Target, a DUF4258 domain-containing protein from Candidatus Taylorbacteria: MKLRFSYHCQFRLYERKIDIDHIKKAIIVPDIKQDVSEGRTKVQKKIGEKIIKVVYYKSTYKDKKEEYNIITAYYL

Starting antibody Fv: VH: QVQLQESGGDLVKPGGSLRLSCAASGFTSSRSVDNWVRQAPGKGLEWLSSISSSGGTTNYADSVKGRFTISRDNAKNSLYLQMNSLRAEDTAVYYCARWEFDDPDDELSAYWGQGTLVTVSS VL: QSALTQPPSASGSPGQSVTISCTGTSSDDDYDNQISWYQQHPGKAPKLMIYEVSKRPSGVPDRFSGSKSGNTASLTVSGLQAEDEADYFCSSLDVNFRIVFGGGTKLTVL

Folding the sequences together gives this model.
């Protein structure tokens, strides 16, 4: 799985102290998954005492790998 | 225009301490990350530390972790680097750098100070 | 402490193009590091030329361009001018907000 971030998104995750491995877990094995408009997907996962929500969209890059473009992530 | 100005560079003995300051003028922004970067004489750039705009999140290079502490004072629009347990290999020009961007534009602006020289020598 | 490899020097004649490479030693298939390029003239602070692999800040001429293929990022300077003679550093920002600089490339304009 390949994650991609804009610089702006990455700053937001830094401010929010988001654990990137929690983003991966929420995408791989979500507790809740919801496809929404513009090809975006919302996922939610409980990890220990925290609940993470991630919004992303998928794209296919030239080398046939799926890319997960992270729009936002936050703990509830 | 944003201008950054470092101060506090000095000659210190090994094991000593020094506090660097970086004053920003020209604007304030809640969407910035501030950094300290150093450059030993005739050498390349080495990132040392970053601090989030709120001051709540910090990160350090392994070479300085435990010895250096980054902090900021948003009311004074100032950035600090507390350096303890200084060593000869810490001799360098120390730059502060601020990365800013506006959400709608996604454009990154990077501002650098002129640098302040720290010399660690017996 | 650099995990990024750059050639120590590069050169070109006025009006030509030169490409400077920046090769990472990490092959993390899960993340793309953010890649930036800085220009530094002697005695001056670095100046940001490229961020997010290929984006130019306002005020940077469009003859500076960035790209990435696999584990190698490239800075291309076209239409070389005398003022382009400087040191050029790549940097990477990983997902944990750690930053690494390459060792730098001295660009000479012949």
């Amino acid at each position: 799985m390949k994650l991609r971030f804009s610089y702006h998104c990455q700053f937001r995750l830094y401010e929010r102290k988001i654990d990137i491995d929690h983003i991966k877990k929420a995408i791989i094995v979500p507790d809740i998954k919801q496809d929404v408009s513009e090809g975006r997907t919302k996922v939610q996962k409980k990890i220990g005492e925290k609940i993470i929500k991630v919004v992303y969209y998928k794209s296919t890059y030239k080398d046939k790998k799926e890319e997960y473009n992270i729009i936002t992530a936050y703990y509830l | 225009q944003v201008q950054l100005q470092e101060s506090g560079g000095d000659l210190v003995k090994p094991g000593g301490s020094l506090r660097l300051s970086c004053a920003a003028s020209g604007f304030t922004s809640s969407r910035s990350v501030d950094n300290w970067v150093r450059q030993a004489p005739g050498k390349g750039l080495e990132w040392l530390s970053s601090i989030s705009s709120s001051g709540g999140t910090t990160n350090y290079a392994d070479s300085v972790k435990g010895r250096f502490t980054i902090s900021r004072d948003n009311a004074k629009n100032s950035l600090y680097l507390q350096m303890n347990s200084l060593r000869a290999e810490d001799t360098a020009v120390y730059y502060c750098a601020r990365w800013e961007f506006d959400d709608p534009d996604d454009e990154l602006s990077a501002y650098w100070g002129q640098g302040t020289l720290v010399t660690v020598s017996s | 402490q650099s995990a990024l490899t750059q050639p120590p020097s590069a050169s070109g004649s006025p009006g030509q193009s030169v490409t400077i490479s920046c090769t990472g030693t990490s092959s993390d298939d899960d993340y793309d590091n953010q890649i930036s390029w800085y220009q530094q003239h002697p005695g001056k602070a670095p100046k940001l030329m490229i961020y997010e692999v290929s984006k130019r800040p306002s005020g940077v001429p469009d003859r500076f361009s960035g790209s990435k293929s696999g584990n190698t990022a490239s800075l291309t300077v076209s239409g070389l001018q005398a003022e382009d003679e400087a040191d050029y550093f790549c940097s990477s920002l990983d997902v944990n907000f750690r930053i690494v600089f390459g060792g730098g490339t001295k660009l000479t304009v012949l």

Residues marked HC or LC belong to the antibody's heavy or light chain, numbered sequentially along each, and unmarked residues belong to the target. The site spans the target's N-terminal stretch, Met1 to Ser6, and a largely helical surface bearing Tyr7, His8, Gln10, Phe11, Tyr14, Glu15, Lys17, Ile20 and Lys24. Initially, the HC sits against Tyr7, Phe11, Tyr14 and Glu15, while the LC reaches from the N-terminus across to Tyr14.

All structures and changes in binding described here are computed predictions, with no experimental confirmation. Each step edits the parent, the best design so far, and is compared with it.

## Step 1: HC D103Y and LC D29W/L93Q

These edits are predicted to be tolerated, and the parent stays. HC Tyr103 packs against His8, which the aspartate only grazed, while LC Trp29 remains peripheral. LC Gln93 gives up the leucine's packing on Tyr7 and Gln10, and LC Asp30 loses its bonds to Leu3 and Lys24. The losses do not translate into a clear penalty.

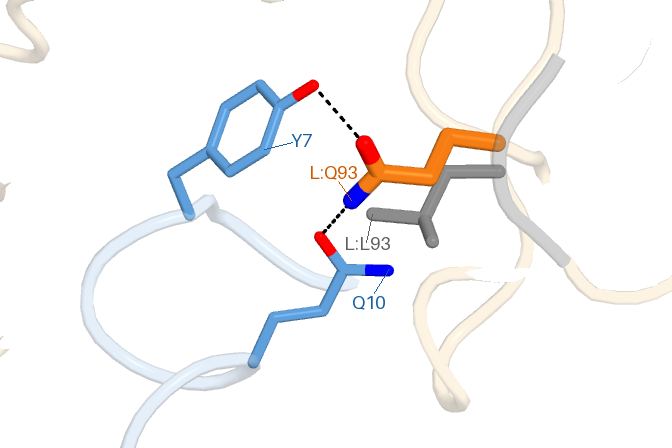
LC L93Q beside Tyr7 and Gln10, with the old side chain gray, the new one orange and target residues blue. Each close-up shows one of several predicted models, with close polar atoms joined by dashes; some don't hold up in repeat predictions, and the text doesn't count them.

## Step 2: LC Q34R/V95I

The pair is predicted to be advantageous and becomes the parent. In CDR-L1, Gln34 hydrogen-bonded to the Phe5 backbone and packed on Tyr7. Arginine, longer and richer in hydrogen-bond donors, does both and also bonds to Gln10 and the Ser6 backbone. In CDR-L3, Ile95 keeps valine's contacts with Phe5 and Ile20 and adds Gln10. Either edit could account for the gain.

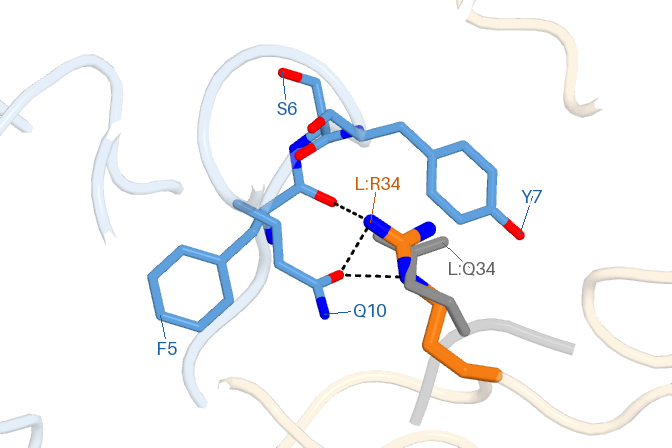
LC Q34R with Phe5, Ser6, Tyr7 and Gln10.

## Step 3: HC D106H and LC I95L

This combination is predicted to be damaging and is dropped. HC Asp106 packed on Ser6 and Tyr7 and hydrogen-bonded to the backbone of Tyr7 and His8, whereas histidine finds no lasting contact. LC Leu95, branched differently from isoleucine, keeps Phe5 and Ile20 but loses Gln10. Both losses could matter.

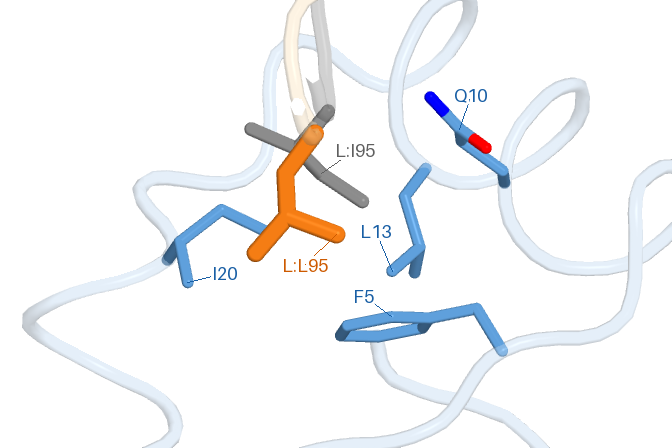
LC I95L among Phe5, Gln10, Leu13 and Ile20.

## Step 4: HC V33P

Proline here is predicted to be damaging, so valine stays. Both pack against Phe11 and Tyr14, but neighboring contacts shift: HC Arg31 leaves Phe11, and HC Thr57 loses a backbone hydrogen bond to Tyr14, although other contacts form. Proline's constrained backbone may reshape CDR-H1 unfavorably.

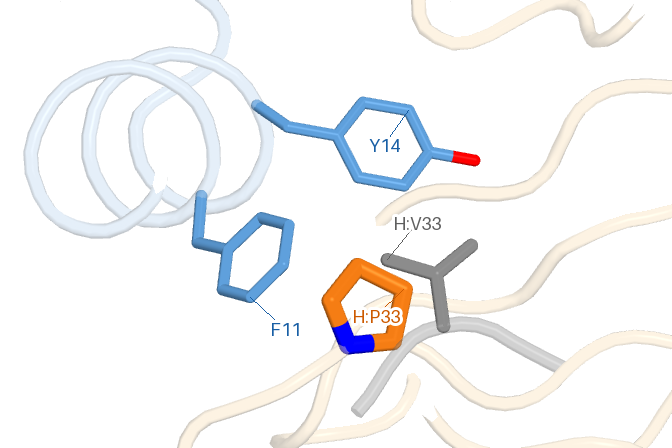
HC V33P against Phe11 and Tyr14.

## Step 5: LC E52D

Shortening this CDR-L2 acid is predicted to be advantageous, and the edit joins the parent. Both side chains only brush Tyr7, and HC Asp106 loses its packing on that ring. The contacts do not explain the improvement.

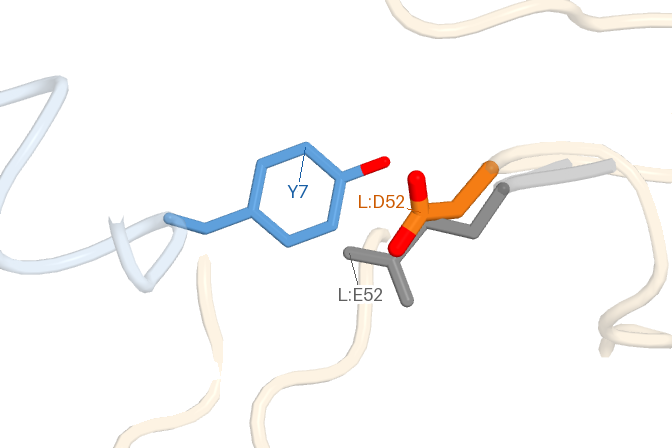
LC E52D near Tyr7.

## Step 6: HC T57S

The edit is predicted to be tolerated, leaving the parent unchanged. Serine preserves threonine's packing on Tyr14 and both hydrogen bonds to it. Packing on Lys17 disappears along with the methyl group, suggesting that this CDR-H2 contact contributes little.

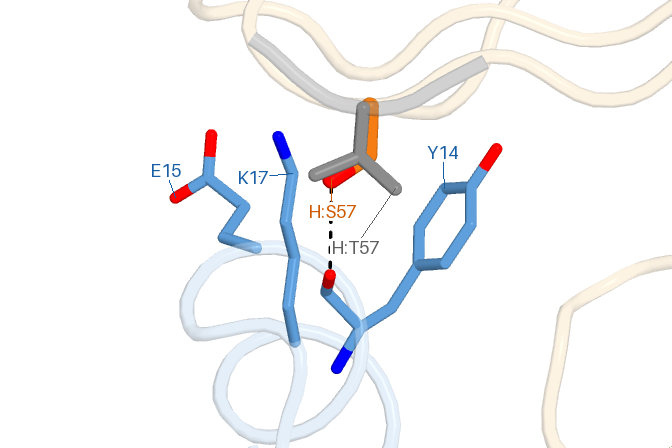
HC T57S with Tyr14, Glu15 and Lys17.

## Step 7: HC D106N and LC D30Y

Replacing both aspartates is predicted to be tolerated, though neither edit is kept. HC Asn106 reproduces the Ser6 packing and the bond to the Tyr7 backbone, so charge seems unnecessary there. LC Tyr30 trades a salt bridge with Lys24 for packing on Met1, while still touching Lys24 and pairing backbone to backbone with Leu3.

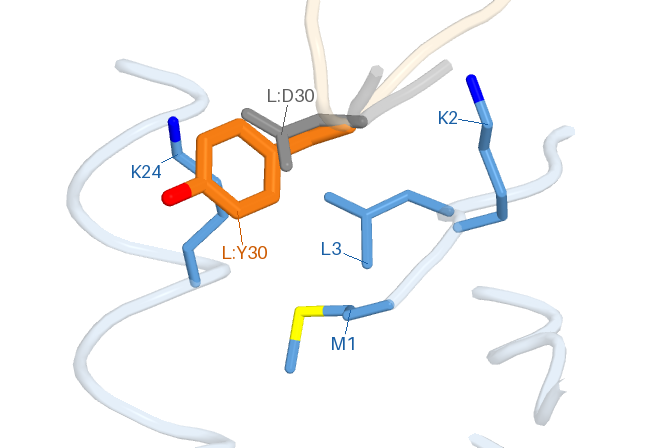
LC D30Y beside Met1, Lys2, Leu3 and Lys24.

## Step 8: HC G56A and LC D30V/R34P

Together these are predicted to be severely damaging, and all are discarded. HC Ala56 loses glycine's backbone hydrogen bond to Lys17. LC Val30 keeps the Leu3 backbone pairing but cannot form the Lys24 salt bridge. LC Pro34 still touches Tyr7 but has no donors to replace arginine's bonds to Phe5 and Gln10. Proline is a plausible culprit, though its effect is not isolated.

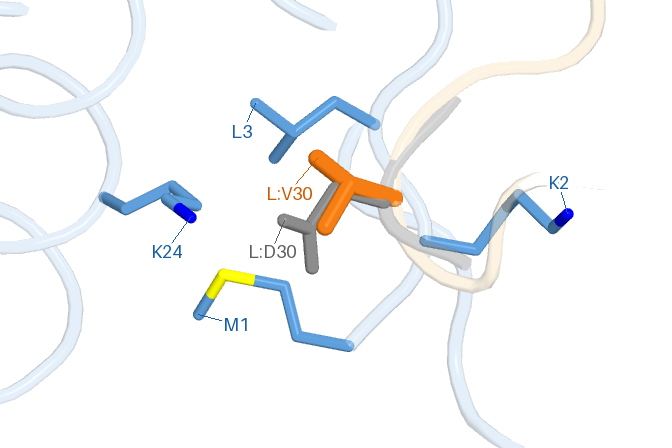
LC D30V with Met1, Lys2, Leu3 and Lys24.

## Step 9: HC D103E and LC D52E

Lengthening both acids is predicted to be damaging, and the parent stands. HC Glu103 packs on and hydrogen-bonds to His8, as the parent's aspartate does. LC Glu52 actually gains packing and a hydrogen bond with Tyr7, so the contacts do not explain the decline. Reversing the favorable edit of step 5 is the likelier cause.

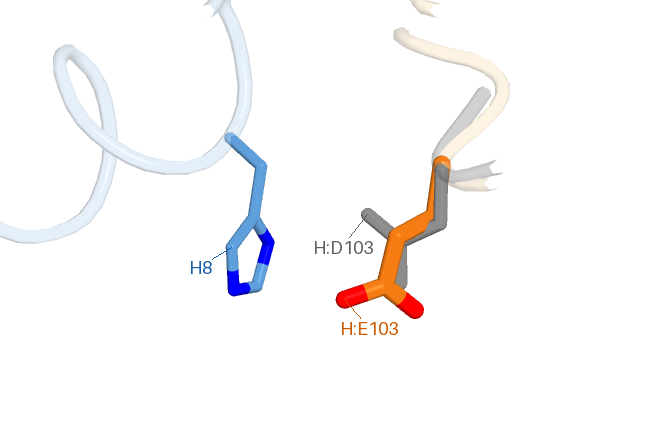
HC D103E next to His8.

## Step 10: HC T57I

Isoleucine is predicted to be damaging and is not adopted. It packs on Tyr14 and Lys17, but both of threonine's hydrogen bonds to Tyr14 vanish, as does the bond from HC Gly56 to Lys17. Since serine was tolerated, a small side chain with a hydroxyl appears to matter more than hydrophobic bulk.

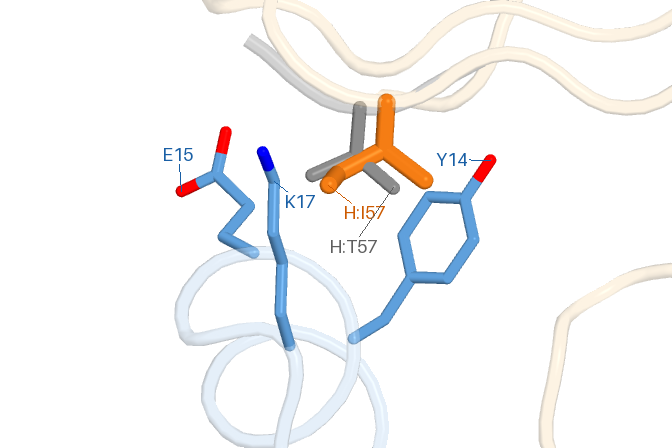
HC T57I beside Tyr14, Glu15 and Lys17.

## Step 11: HC V33T/S52Q/G56N

The prediction for this trio is damaging, so it is set aside. HC Thr33 loses most of valine's packing on Phe11 and Tyr14, while HC Gln52 reaches both rings where serine touched only Tyr14. HC Asn56 loses the Lys17 bond, and HC Thr57 loses its bonds to Tyr14. The larger residues may displace CDR-H2, and threonine may be too polar for the aromatic patch.

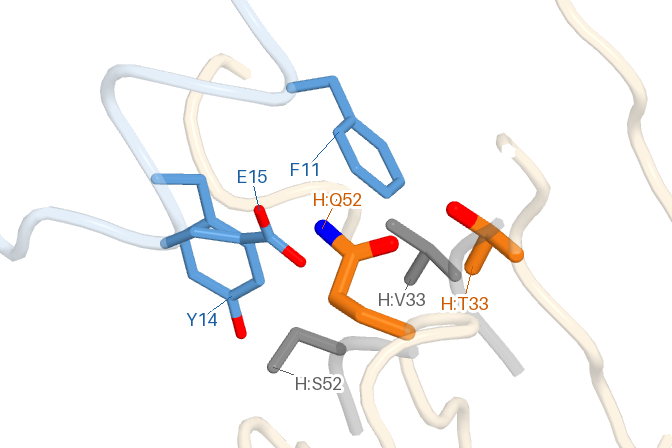
HC S52Q and V33T with Phe11, Tyr14 and Glu15.

## Step 12: HC G56S

Serine is predicted to be tolerated, but the parent keeps glycine. The backbone hydrogen bond to Lys17 survives, and only the packing of HC Thr57 on Lys17 is lost. This position evidently can accept a small side chain.

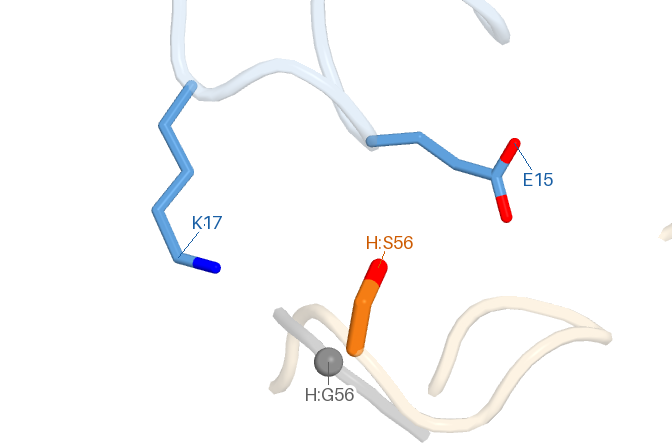
HC G56S near Glu15 and Lys17.

## Step 13: HC D103S

This CDR-H3 edit is predicted to be tolerated and is not carried forward. Aspartate both packed on His8 and hydrogen-bonded to it, while serine makes no persistent target contact. That interaction therefore looks dispensable.

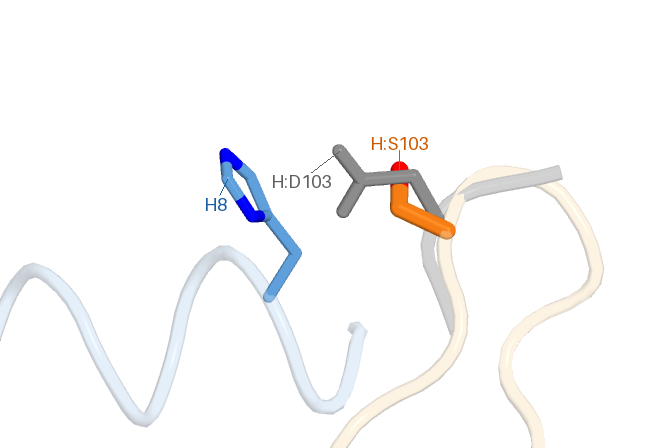
HC D103S next to His8.

## Step 14: HC D103E and LC D29E

With a tolerated prediction, this pair leaves the parent in place. HC Glu103 maintains the His8 contacts, and LC Glu29 forms a backbone hydrogen bond to Lys2, which aspartate only skimmed. The result supports attributing the decline in step 9 to LC D52E.

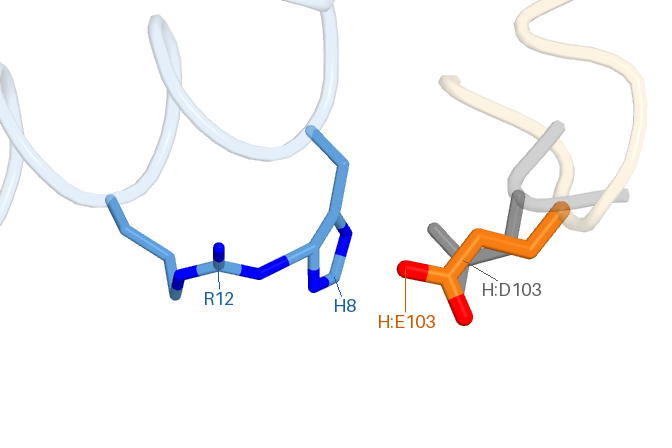
HC D103E with His8 and Arg12.

## Step 15: HC S30D/T57S and LC Y31V

These edits are predicted to be advantageous, and all three enter the parent. LC Val31 packs on Leu3 and Phe5, which the bulkier tyrosine only grazed. Nearby, LC Asp29 gains a backbone bond to Lys2 and LC Asp30 packs on Met1. HC Asp30 goes from no steady contact to brushing Phe11, and HC Ser57 keeps the Tyr14 bonds while releasing Lys17. HC T57S alone was neutral, so a snugger CDR-L1 is a reasonable but unproven explanation.

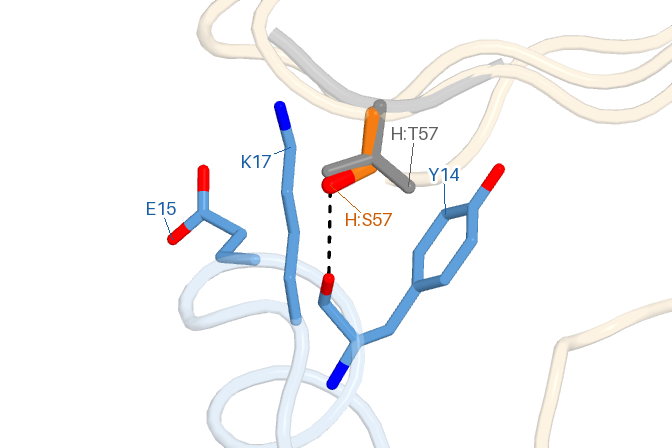
HC T57S alongside Tyr14, Glu15 and Lys17.

## Step 16: LC N96D

The added charge is predicted to be tolerated, and the parent retains asparagine. That residue lightly touches Tyr14, and aspartate lightly touches Tyr14 and Gln10. Sitting at the fringe of the interface probably makes the swap unimportant.

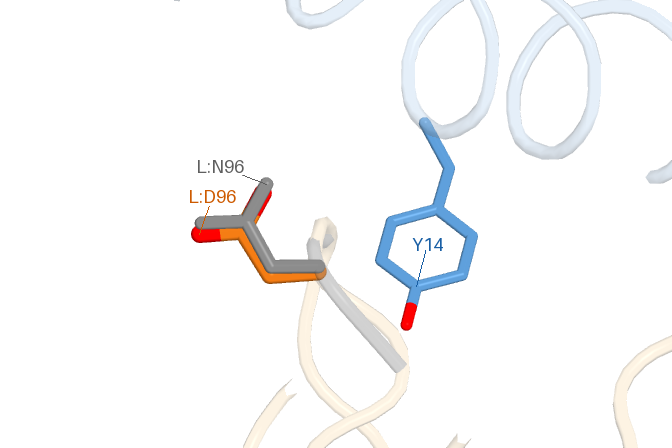
LC N96D near Tyr14.

## Step 17: HC D103A and LC I95A

The two alanines are predicted to be strongly damaging and are rejected. HC Ala103 still packs on His8 but loses the hydrogen bond. LC Ala95 retains only Ile20, giving up isoleucine's contacts with Phe5 and Gln10. Because losing His8 contact was tolerated in step 13, the space left at LC position 95 is the more likely cause.

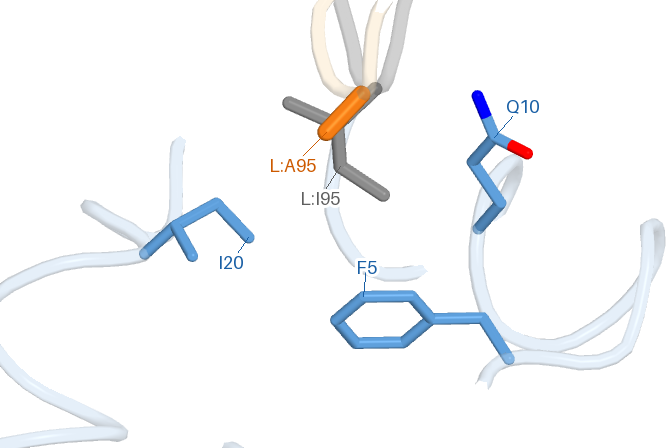
LC I95A among Phe5, Gln10 and Ile20.

## Step 18: LC R34N

This single edit is predicted to be severely damaging, so arginine remains. Asparagine keeps the Phe5 backbone bond and Tyr7 packing but loses the bonds to Ser6 and Gln10. HC Asp106 also lets go of Ser6 and Tyr7. Arginine's reach and multiple donors seem to support contacts from both chains.

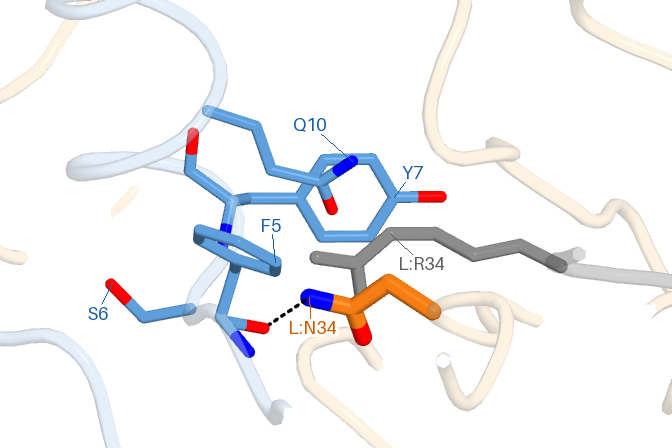
LC R34N with Phe5, Ser6, Tyr7 and Gln10.

## The resulting design

The best design comes from step 15 and carries HC S30D/T57S and LC Y31V/Q34R/E52D/V95I. It is predicted to bind far better than the starting antibody, with a confidently modelled interface.

Final sequence: VH: QVQLQESGGDLVKPGGSLRLSCAASGFTSDRSVDNWVRQAPGKGLEWLSSISSSGGSTNYADSVKGRFTISRDNAKNSLYLQMNSLRAEDTAVYYCARWEFDDPDDELSAYWGQGTLVTVSS VL: QSALTQPPSASGSPGQSVTISCTGTSSDDDVDNRISWYQQHPGKAPKLMIYDVSKRPSGVPDRFSGSKSGNTASLTVSGLQAEDEADYFCSSLDINFRIVFGGGTKLTVL

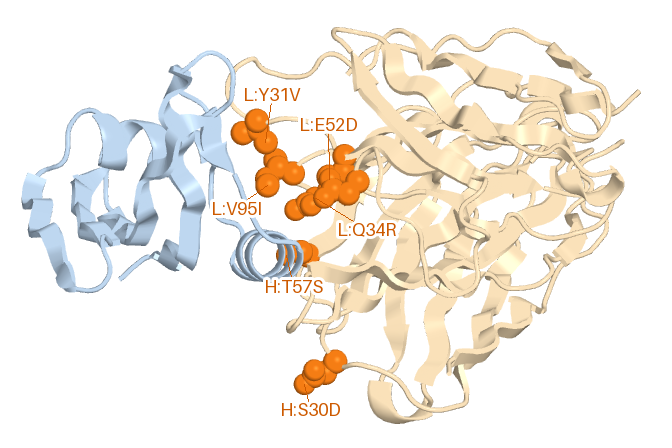
The final complex, with the target pale blue, the antibody pale orange and side chains that differ from the start as orange spheres.

For the target's Phe5 to Gln10 stretch, the predictions favor a long hydrogen-bond donor, arginine, at LC 34 and a substantial branched hydrophobe, isoleucine, at LC 95, which also reaches Ile20. Aspartate or asparagine at HC 106 suits the Tyr7 backbone, and aspartate is preferred to glutamate at LC 52. Compact LC Val31 fits against Leu3 and Phe5, beside the backbone pairing of LC 30 with Leu3.

On the aromatic face, the favored designs cover Tyr7, Phe11 and Tyr14 with hydrophobic side chains, including HC Val33, HC Phe101 and LC Phe97. They keep serine or threonine at HC 57 to hydrogen-bond to Tyr14, and glycine or serine at HC 56 beside Lys17. HC 103 and LC 96 appear more forgiving.

The predictions argue against asparagine at LC 34, proline at HC 33 and isoleucine at HC 57. On evidence from combined edits only, they also disfavor proline at LC 34, alanine at LC 95 and added bulk in CDR-H2.